# Single-residue changes in a nanobody against a molybdopterin synthase sulfur carrier subunit

The target was the molybdopterin synthase sulfur carrier subunit from Basidiomycota.

Target sequence: MSRPTITVLYFASASTATGLTTETVPIPESGQTLSELATILTARHPNASNLKEILDSSQWSVDCEMIDEPEKLVLKGGEEVAVICPVSGG

Starting nanobody, numbered sequentially along the chain: EVQLVESGGGLVQPGRSLTLSCAASGSISSQYYMGWYRQAPGKQRELVAAIRISGIKYADSVKGRFTISRDNAKNSIYLQMNSLRPEDTALYYCARIDLGLFLHKYWGQGTQVTVSS

All structures and binding outcomes described here were computed predictions, and none was measured.

## 1. S54G

With S54G, the predicted interface was worse than that of the parent, here the starting nanobody. Ser54, in the binder's CDR2, had rested against target Thr7 and Glu80 and hydrogen-bonded to Glu80 through both its backbone and its side chain. The glycine design could not be placed reliably on the target. Loss of the hydroxyl and a more flexible loop may both have contributed, and serine was retained.

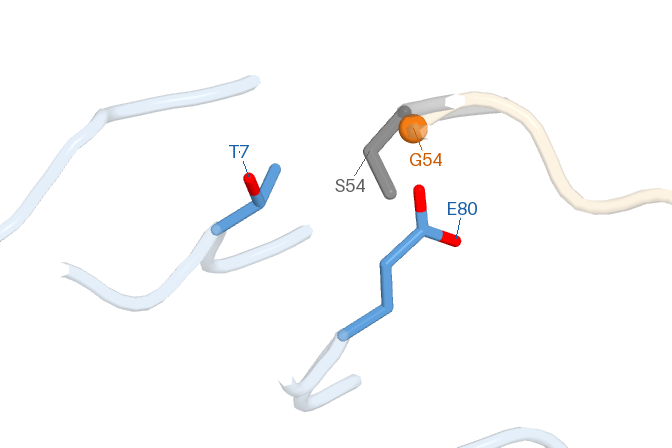
S54G with target Thr7 and Glu80; close-ups show the old side chain in gray, the new one in orange and target residues in blue. Only one of the repeated predictions is pictured each time, with dashes for its possible hydrogen bonds; the text goes by what most predictions agree on, which may be fewer bonds.

## 2. K105M

Introducing K105M gave a large decline in predicted binding. Lys105, in the binder's CDR3, had formed a salt bridge with Glu65 in a target loop, whereas no dependable binding arrangement emerged with methionine. Methionine has a similar reach but no charge, which suggested that the positive amino group was the important feature. The change was discarded.

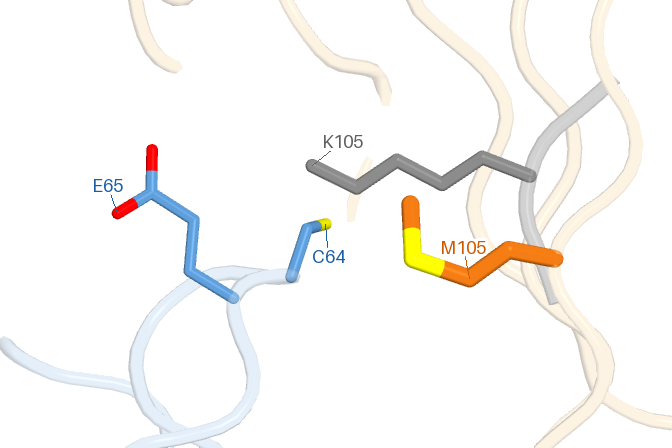
K105M with target Cys64 and Glu65.

## 3. L103M

The expectation from modelling was that L103M left binding essentially unchanged. Leu103, in the binder's CDR3, had lain across target Cys64, Glu65 and Met66, and methionine kept only the contact with Met66. One flexible hydrophobic side chain apparently substituted for another despite the narrower footprint. With no gain, the parent was kept.

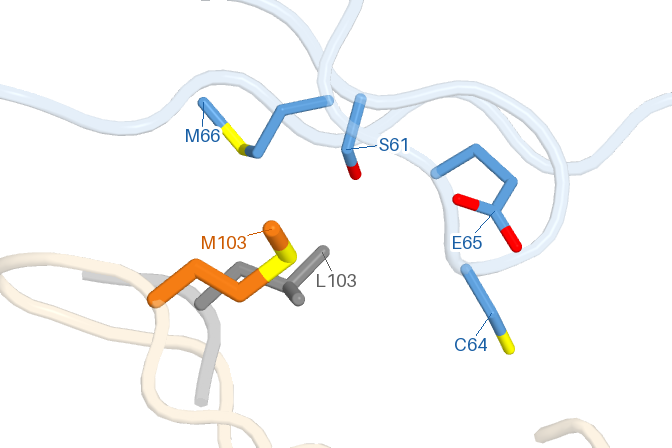
L103M beside target Ser61, Cys64, Glu65 and Met66.

## 4. I53L

In the binder's CDR2, I53L left predicted binding much as it was. Both isomers packed against Leu9 on a target strand, and both made a hydrogen bond from their backbone to target Glu80. That bond did not involve the side chain, and the hydrophobic contact seemed indifferent to where the branch lay. Isoleucine remained in the parent.

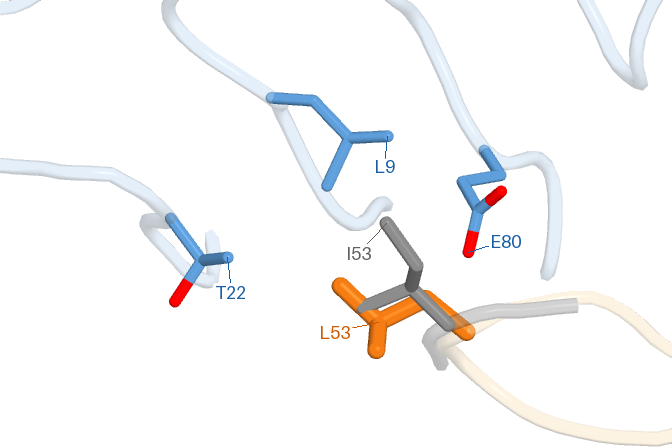
I53L with target Leu9, Thr22 and Glu80.

## 5. L103V

The main point about L103V was that it made little difference to the modelled interaction. Binder Val103 kept leucine's contact with target Met66, lost those with Cys64 and Glu65, and met target Ile84 instead. The new hydrophobic contact may have offset the shorter reach along the target loop. The change was not carried forward.

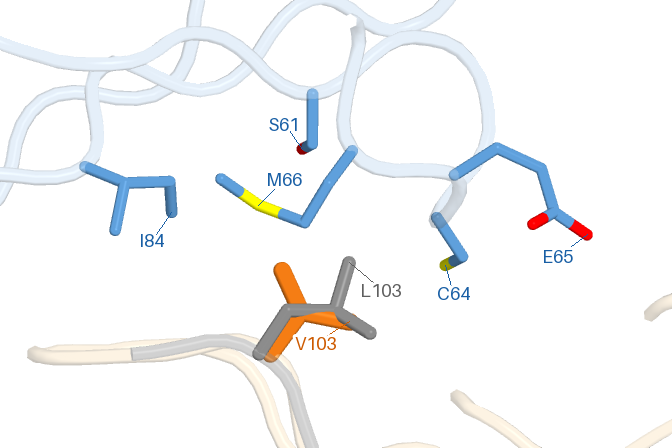
L103V among target Ser61, Cys64, Glu65, Met66 and Ile84.

## 6. L101Q

The computed interface for L101Q was better than that of the parent. Leu101, in the binder's CDR3, had only grazed target Ile84, Cys85 and Val87, whereas glutamine settled against Val87. A leucine so loosely engaged was probably partly exposed, and glutamine could pack with its methylene groups while offering a polar end to water. This design became the parent.

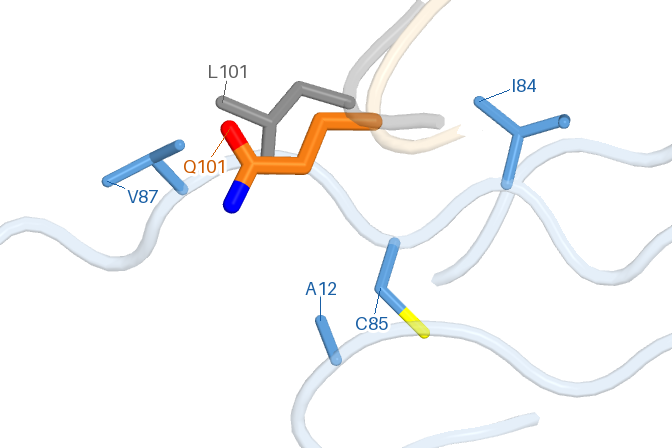
L101Q with target Ala12, Ile84, Cys85 and Val87.

## 7. L99W

Introducing L99W lowered predicted binding. In the parent, CDR3 residue Leu99 sat on a hydrophobic patch formed by target Phe11, Ala82 and Ile84. Tryptophan touched the same residues, so the contacts alone did not explain the decline, although its large, rigid ring may have fitted the patch less comfortably. Leucine was retained.

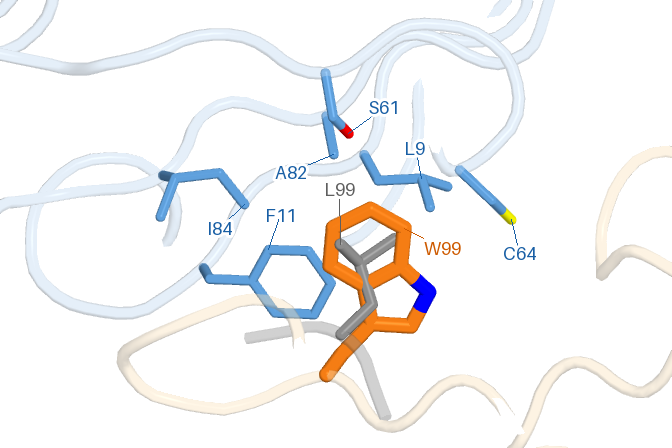
L99W with nearby target residues, including Phe11, Ala82 and Ile84.

## 8. L99M

L99M was expected to leave binding about the same. Binder Met99 still packed against target Phe11 but no longer against Ala82 or Ile84. Taken with the tryptophan result, this suggested that a nonpolar side chain of roughly leucine's size mattered more than touching every part of the patch. The parent was unchanged.

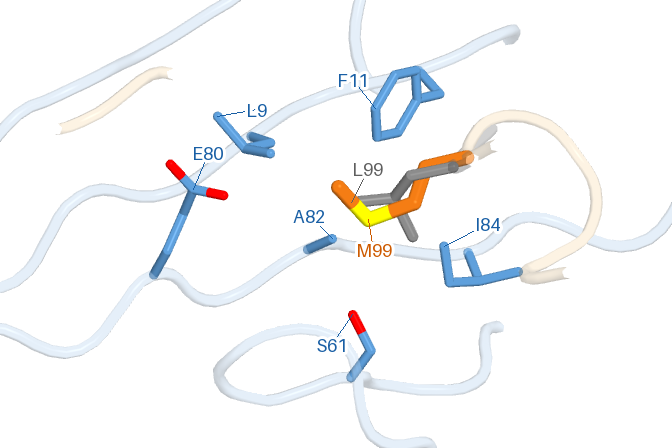
L99M with surrounding target residues, including Leu9, Phe11, Ala82 and Ile84.

## 9. F102R

In the binder's CDR3, F102R had no appreciable effect on predicted binding. Phenylalanine and arginine each made only glancing contact with target Ile84. That an aromatic ring could be exchanged for a charged group implied that neither added much to the interface in this parent. The change was not adopted.

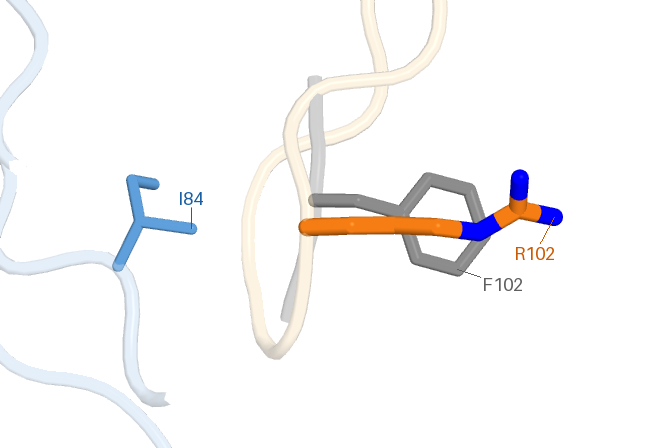
F102R near target Ile84.

## 10. Y33D

The central result for Y33D was a stronger modelled interaction with the target. Tyr33, in the binder's CDR1, had packed against target Cys64 and Glu80 and hydrogen-bonded to Glu80. Aspartate kept the Cys64 contact, but lost the hydrogen bond and brought a negative charge close to that of Glu80. Elsewhere, binder Lys105 gained packing against target Cys64.

The contacts at position 33 did not account for the gain, since those differences would ordinarily be unfavorable. Removing the bulky ring may have let neighboring residues settle better. Y33D joined L101Q in the parent.

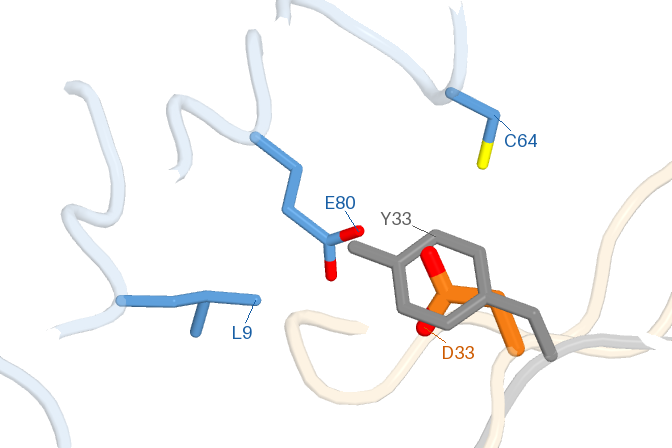
Y33D with target Leu9, Cys64 and Glu80.

## 11. L103F

The predicted interface for L103F was far better than that of the parent. Binder Phe103 kept leucine's contacts with target Cys64, Glu65 and Met66 and extended to Ser61 on the adjoining strand. Tyr37, in the binder's framework, also gained a hydrogen bond to target Glu65, while binder Lys105 lost its packing against Cys64.

The broad, flat ring probably covered this segment more fully than leucine, methionine or valine had, although the last two were tested in an earlier parent. L103F was carried forward with Y33D/L101Q.

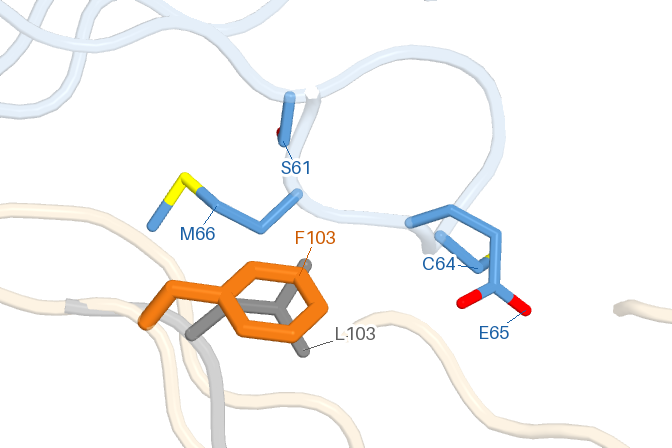
L103F against target Ser61, Cys64, Glu65 and Met66.

## 12. L99T

Introducing L99T produced a steep fall in computed binding. Binder Thr99 still contacted target Phe11, Ala82 and Ile84, so no lost partner explained the result. Threonine is shorter than leucine and branches next to the backbone, and it may have filled the space poorly while placing a hydroxyl against a nonpolar surface. Leucine was again retained.

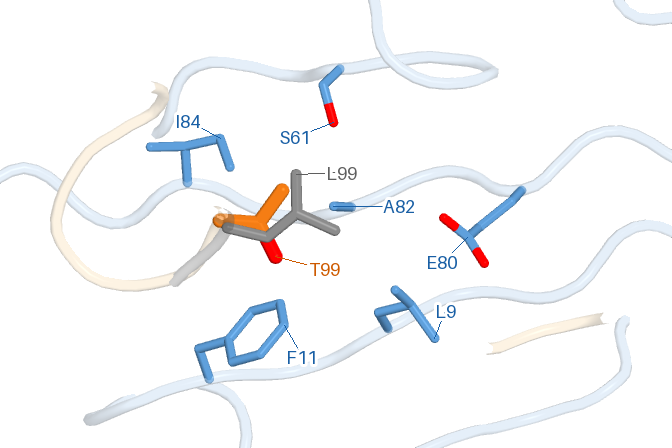
L99T with neighboring target residues, including Phe11, Ala82 and Ile84.

## 13. I97L

The prediction was that I97L weakened binding greatly. Ile97, in the binder's CDR3, had rested on target Cys64, and leucine did likewise, leaving the loss unexplained by contacts. Isoleucine's branch near the backbone may have supported the local packing or the shape of the loop. The same exchange had been neutral at binder position 53, so its effect depended on its surroundings. The change was rejected.

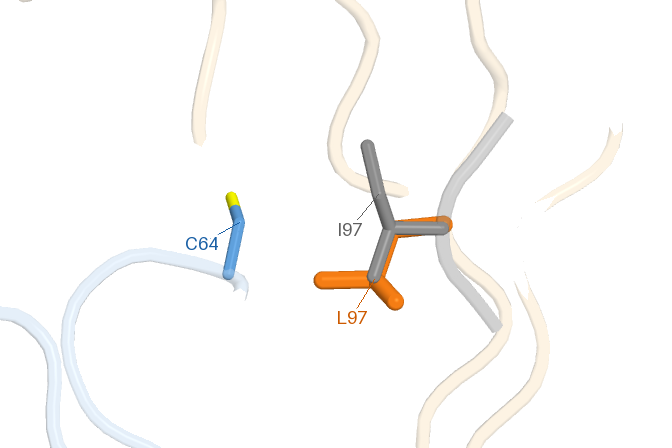
I97L beside target Cys64.

## 14. F103V

In the binder, F103V sharply weakened predicted binding to the target. Valine held on to target Met66 and reached Ile84, but gave up Ser61, Cys64 and Glu65. The effects spread further: binder Tyr37 lost its hydrogen bond to target Glu65, and binder Lys57 and Leu99 lost their packing against target Asp63 and Ala82, respectively.

A new hydrogen bond between the backbones of binder Gly100 and target Cys85 evidently did not compensate. Valine had earlier only matched leucine, so the decline was consistent with forfeiting the advantage of the ring. Phenylalanine was kept.

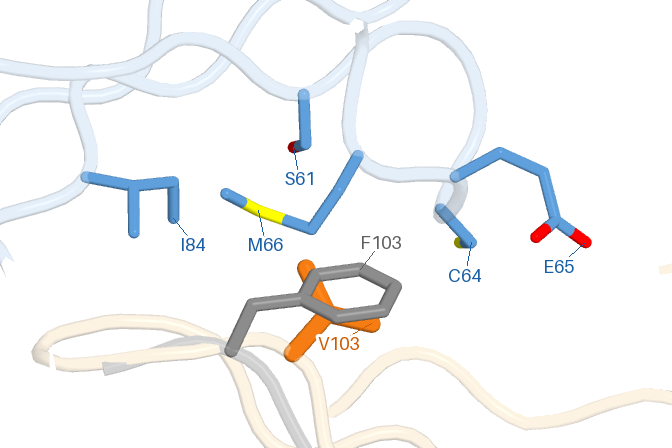
F103V with target Ser61, Cys64, Glu65, Met66 and Ile84.

## 15. F102I

The point to note about F102I was that it left the modelled interaction roughly level. In this parent, binder Phe102 lay against target Val87, and isoleucine made the same contact. As with arginine earlier, nothing indicated that the position needed an aromatic ring. The parent stayed as it was.

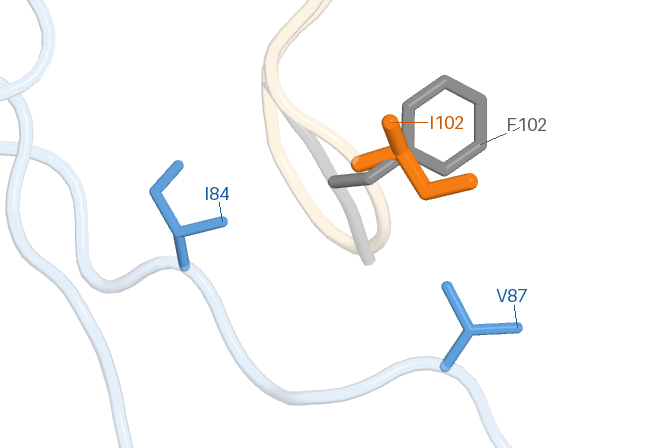
F102I near target Ile84 and Val87.

## 16. F102G

With F102G, the computed interface was better than that of the parent. Binder Gly102 gave up the contact with target Val87 and only brushed Ile84, but its neighbor Phe103 gained packing against target Ile84. Phenylalanine, arginine and isoleucine had behaved alike at position 102, so the benefit plausibly came from the extra room or backbone freedom of glycine, which could let the adjacent ring seat more fully. This design became the parent.

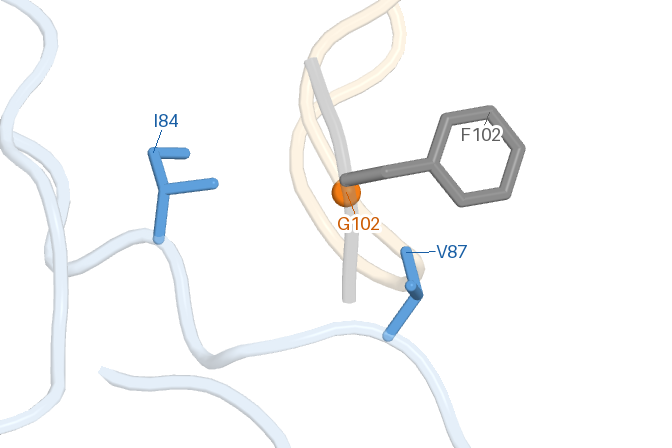
F102G with target Ile84 and Val87.

## 17. R52L

Introducing R52L caused a large drop in predicted binding. Arg52, in the binder's CDR2, had formed a salt bridge with target Asp63, hydrogen-bonded to the backbone of target Gly78 and packed against target Glu80. The leucine design had no well-defined position on the target. Its shorter, uncharged side chain could supply neither polar interaction, which probably accounted for the loss. Arginine was retained.

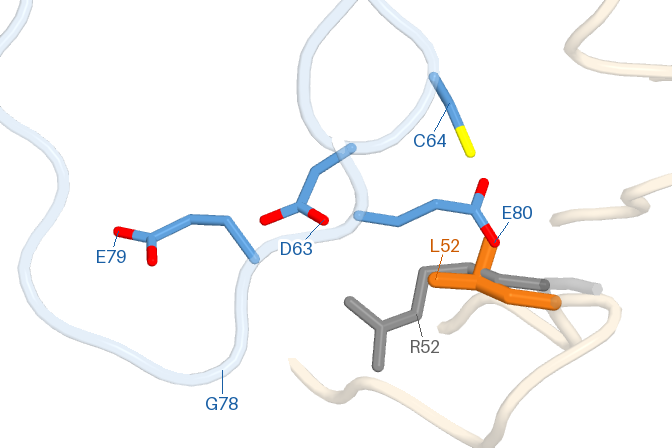
R52L, with the variant laid onto the parent's pose, beside target Asp63, Cys64, Gly78, Glu79 and Glu80.

## 18. K105F

K105F was expected to weaken binding severely. In this parent, binder Lys105 made a salt bridge with target Glu65 and a hydrogen bond to the backbone of target Cys64. Phenylalanine scarcely reached Cys64, and the hydrogen bond from binder Tyr37 to Glu65 also disappeared. Together with K105M, this suggested that neither a flexible nor an aromatic nonpolar group could replace the charged amine. The change was discarded.

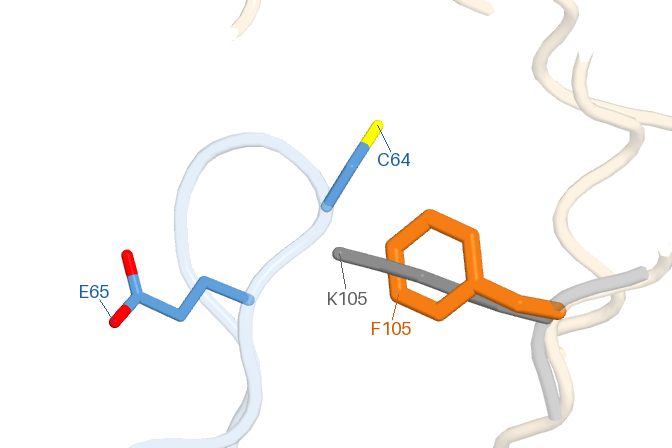
K105F beside target Cys64 and Glu65.

## 19. K57Y

In the binder's CDR2, K57Y greatly weakened predicted binding. Lys57 had both packed against target Asp63 and formed a salt bridge with it, and the tyrosine design yielded no trustworthy model of the complex. Tyrosine can donate a hydrogen bond but carries no positive charge, so loss of the ion pair was a likely cause, even with binder Arg52 still present. Lysine was kept.

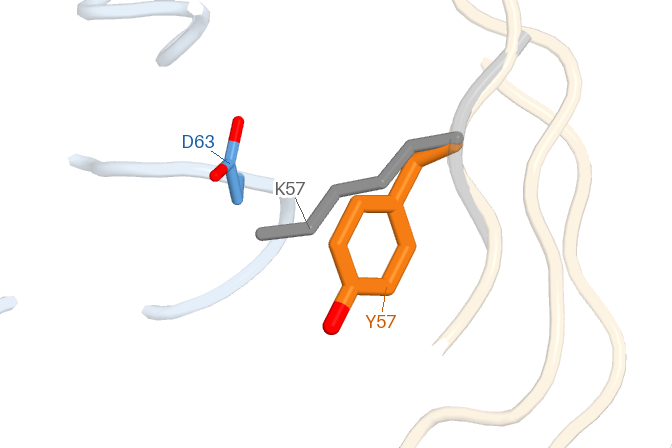
K57Y, with the variant laid onto the parent's pose, beside target Asp63.

## Final design and preferences of the target

The best design of the series carried Y33D/L101Q/F102G/L103F. Its predicted binding was far better than that of the starting nanobody, and its interface was modelled with confidence.

Final nanobody sequence: EVQLVESGGGLVQPGRSLTLSCAASGSISSQYDMGWYRQAPGKQRELVAAIRISGIKYADSVKGRFTISRDNAKNSIYLQMNSLRPEDTALYYCARIDLGQGFHKYWGQGTQVTVSS

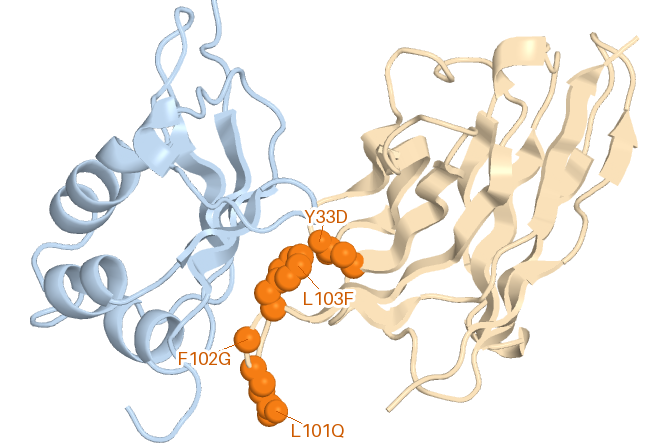
The whole final complex, with the target in pale blue, the binder in pale orange and the side chains that differ from the start as orange spheres.

The predictions favored a binder that met the target's acidic loop with positive charge: Arg52 and Lys57 against target Asp63, and Lys105 against target Glu65, which also accepted a hydrogen bond from binder Tyr37. Target Glu80 was held by the backbone of binder residues 53 and 54 and by the Ser54 hydroxyl. Either isoleucine or leucine at binder position 53 served to cover target Leu9.

Among the nonpolar contacts, shape appeared to matter. The predictions favored phenylalanine at binder position 103, spanning target Ser61, Cys64, Glu65, Met66 and Ile84, and isoleucine at binder position 97 against target Cys64. Binder position 99 suited a medium-sized hydrophobic residue, leucine or methionine, against target Phe11. Around these contacts, smaller or more polar binder residues were preferred, namely Gln101, Gly102 and Asp33, the last despite its proximity to target Glu80.

The changes to avoid in the binder, on these predictions, were uncharged replacements at positions 52, 57 and 105, glycine at 54, leucine at 97, tryptophan or threonine at 99, and a smaller aliphatic side chain in place of the ring at 103.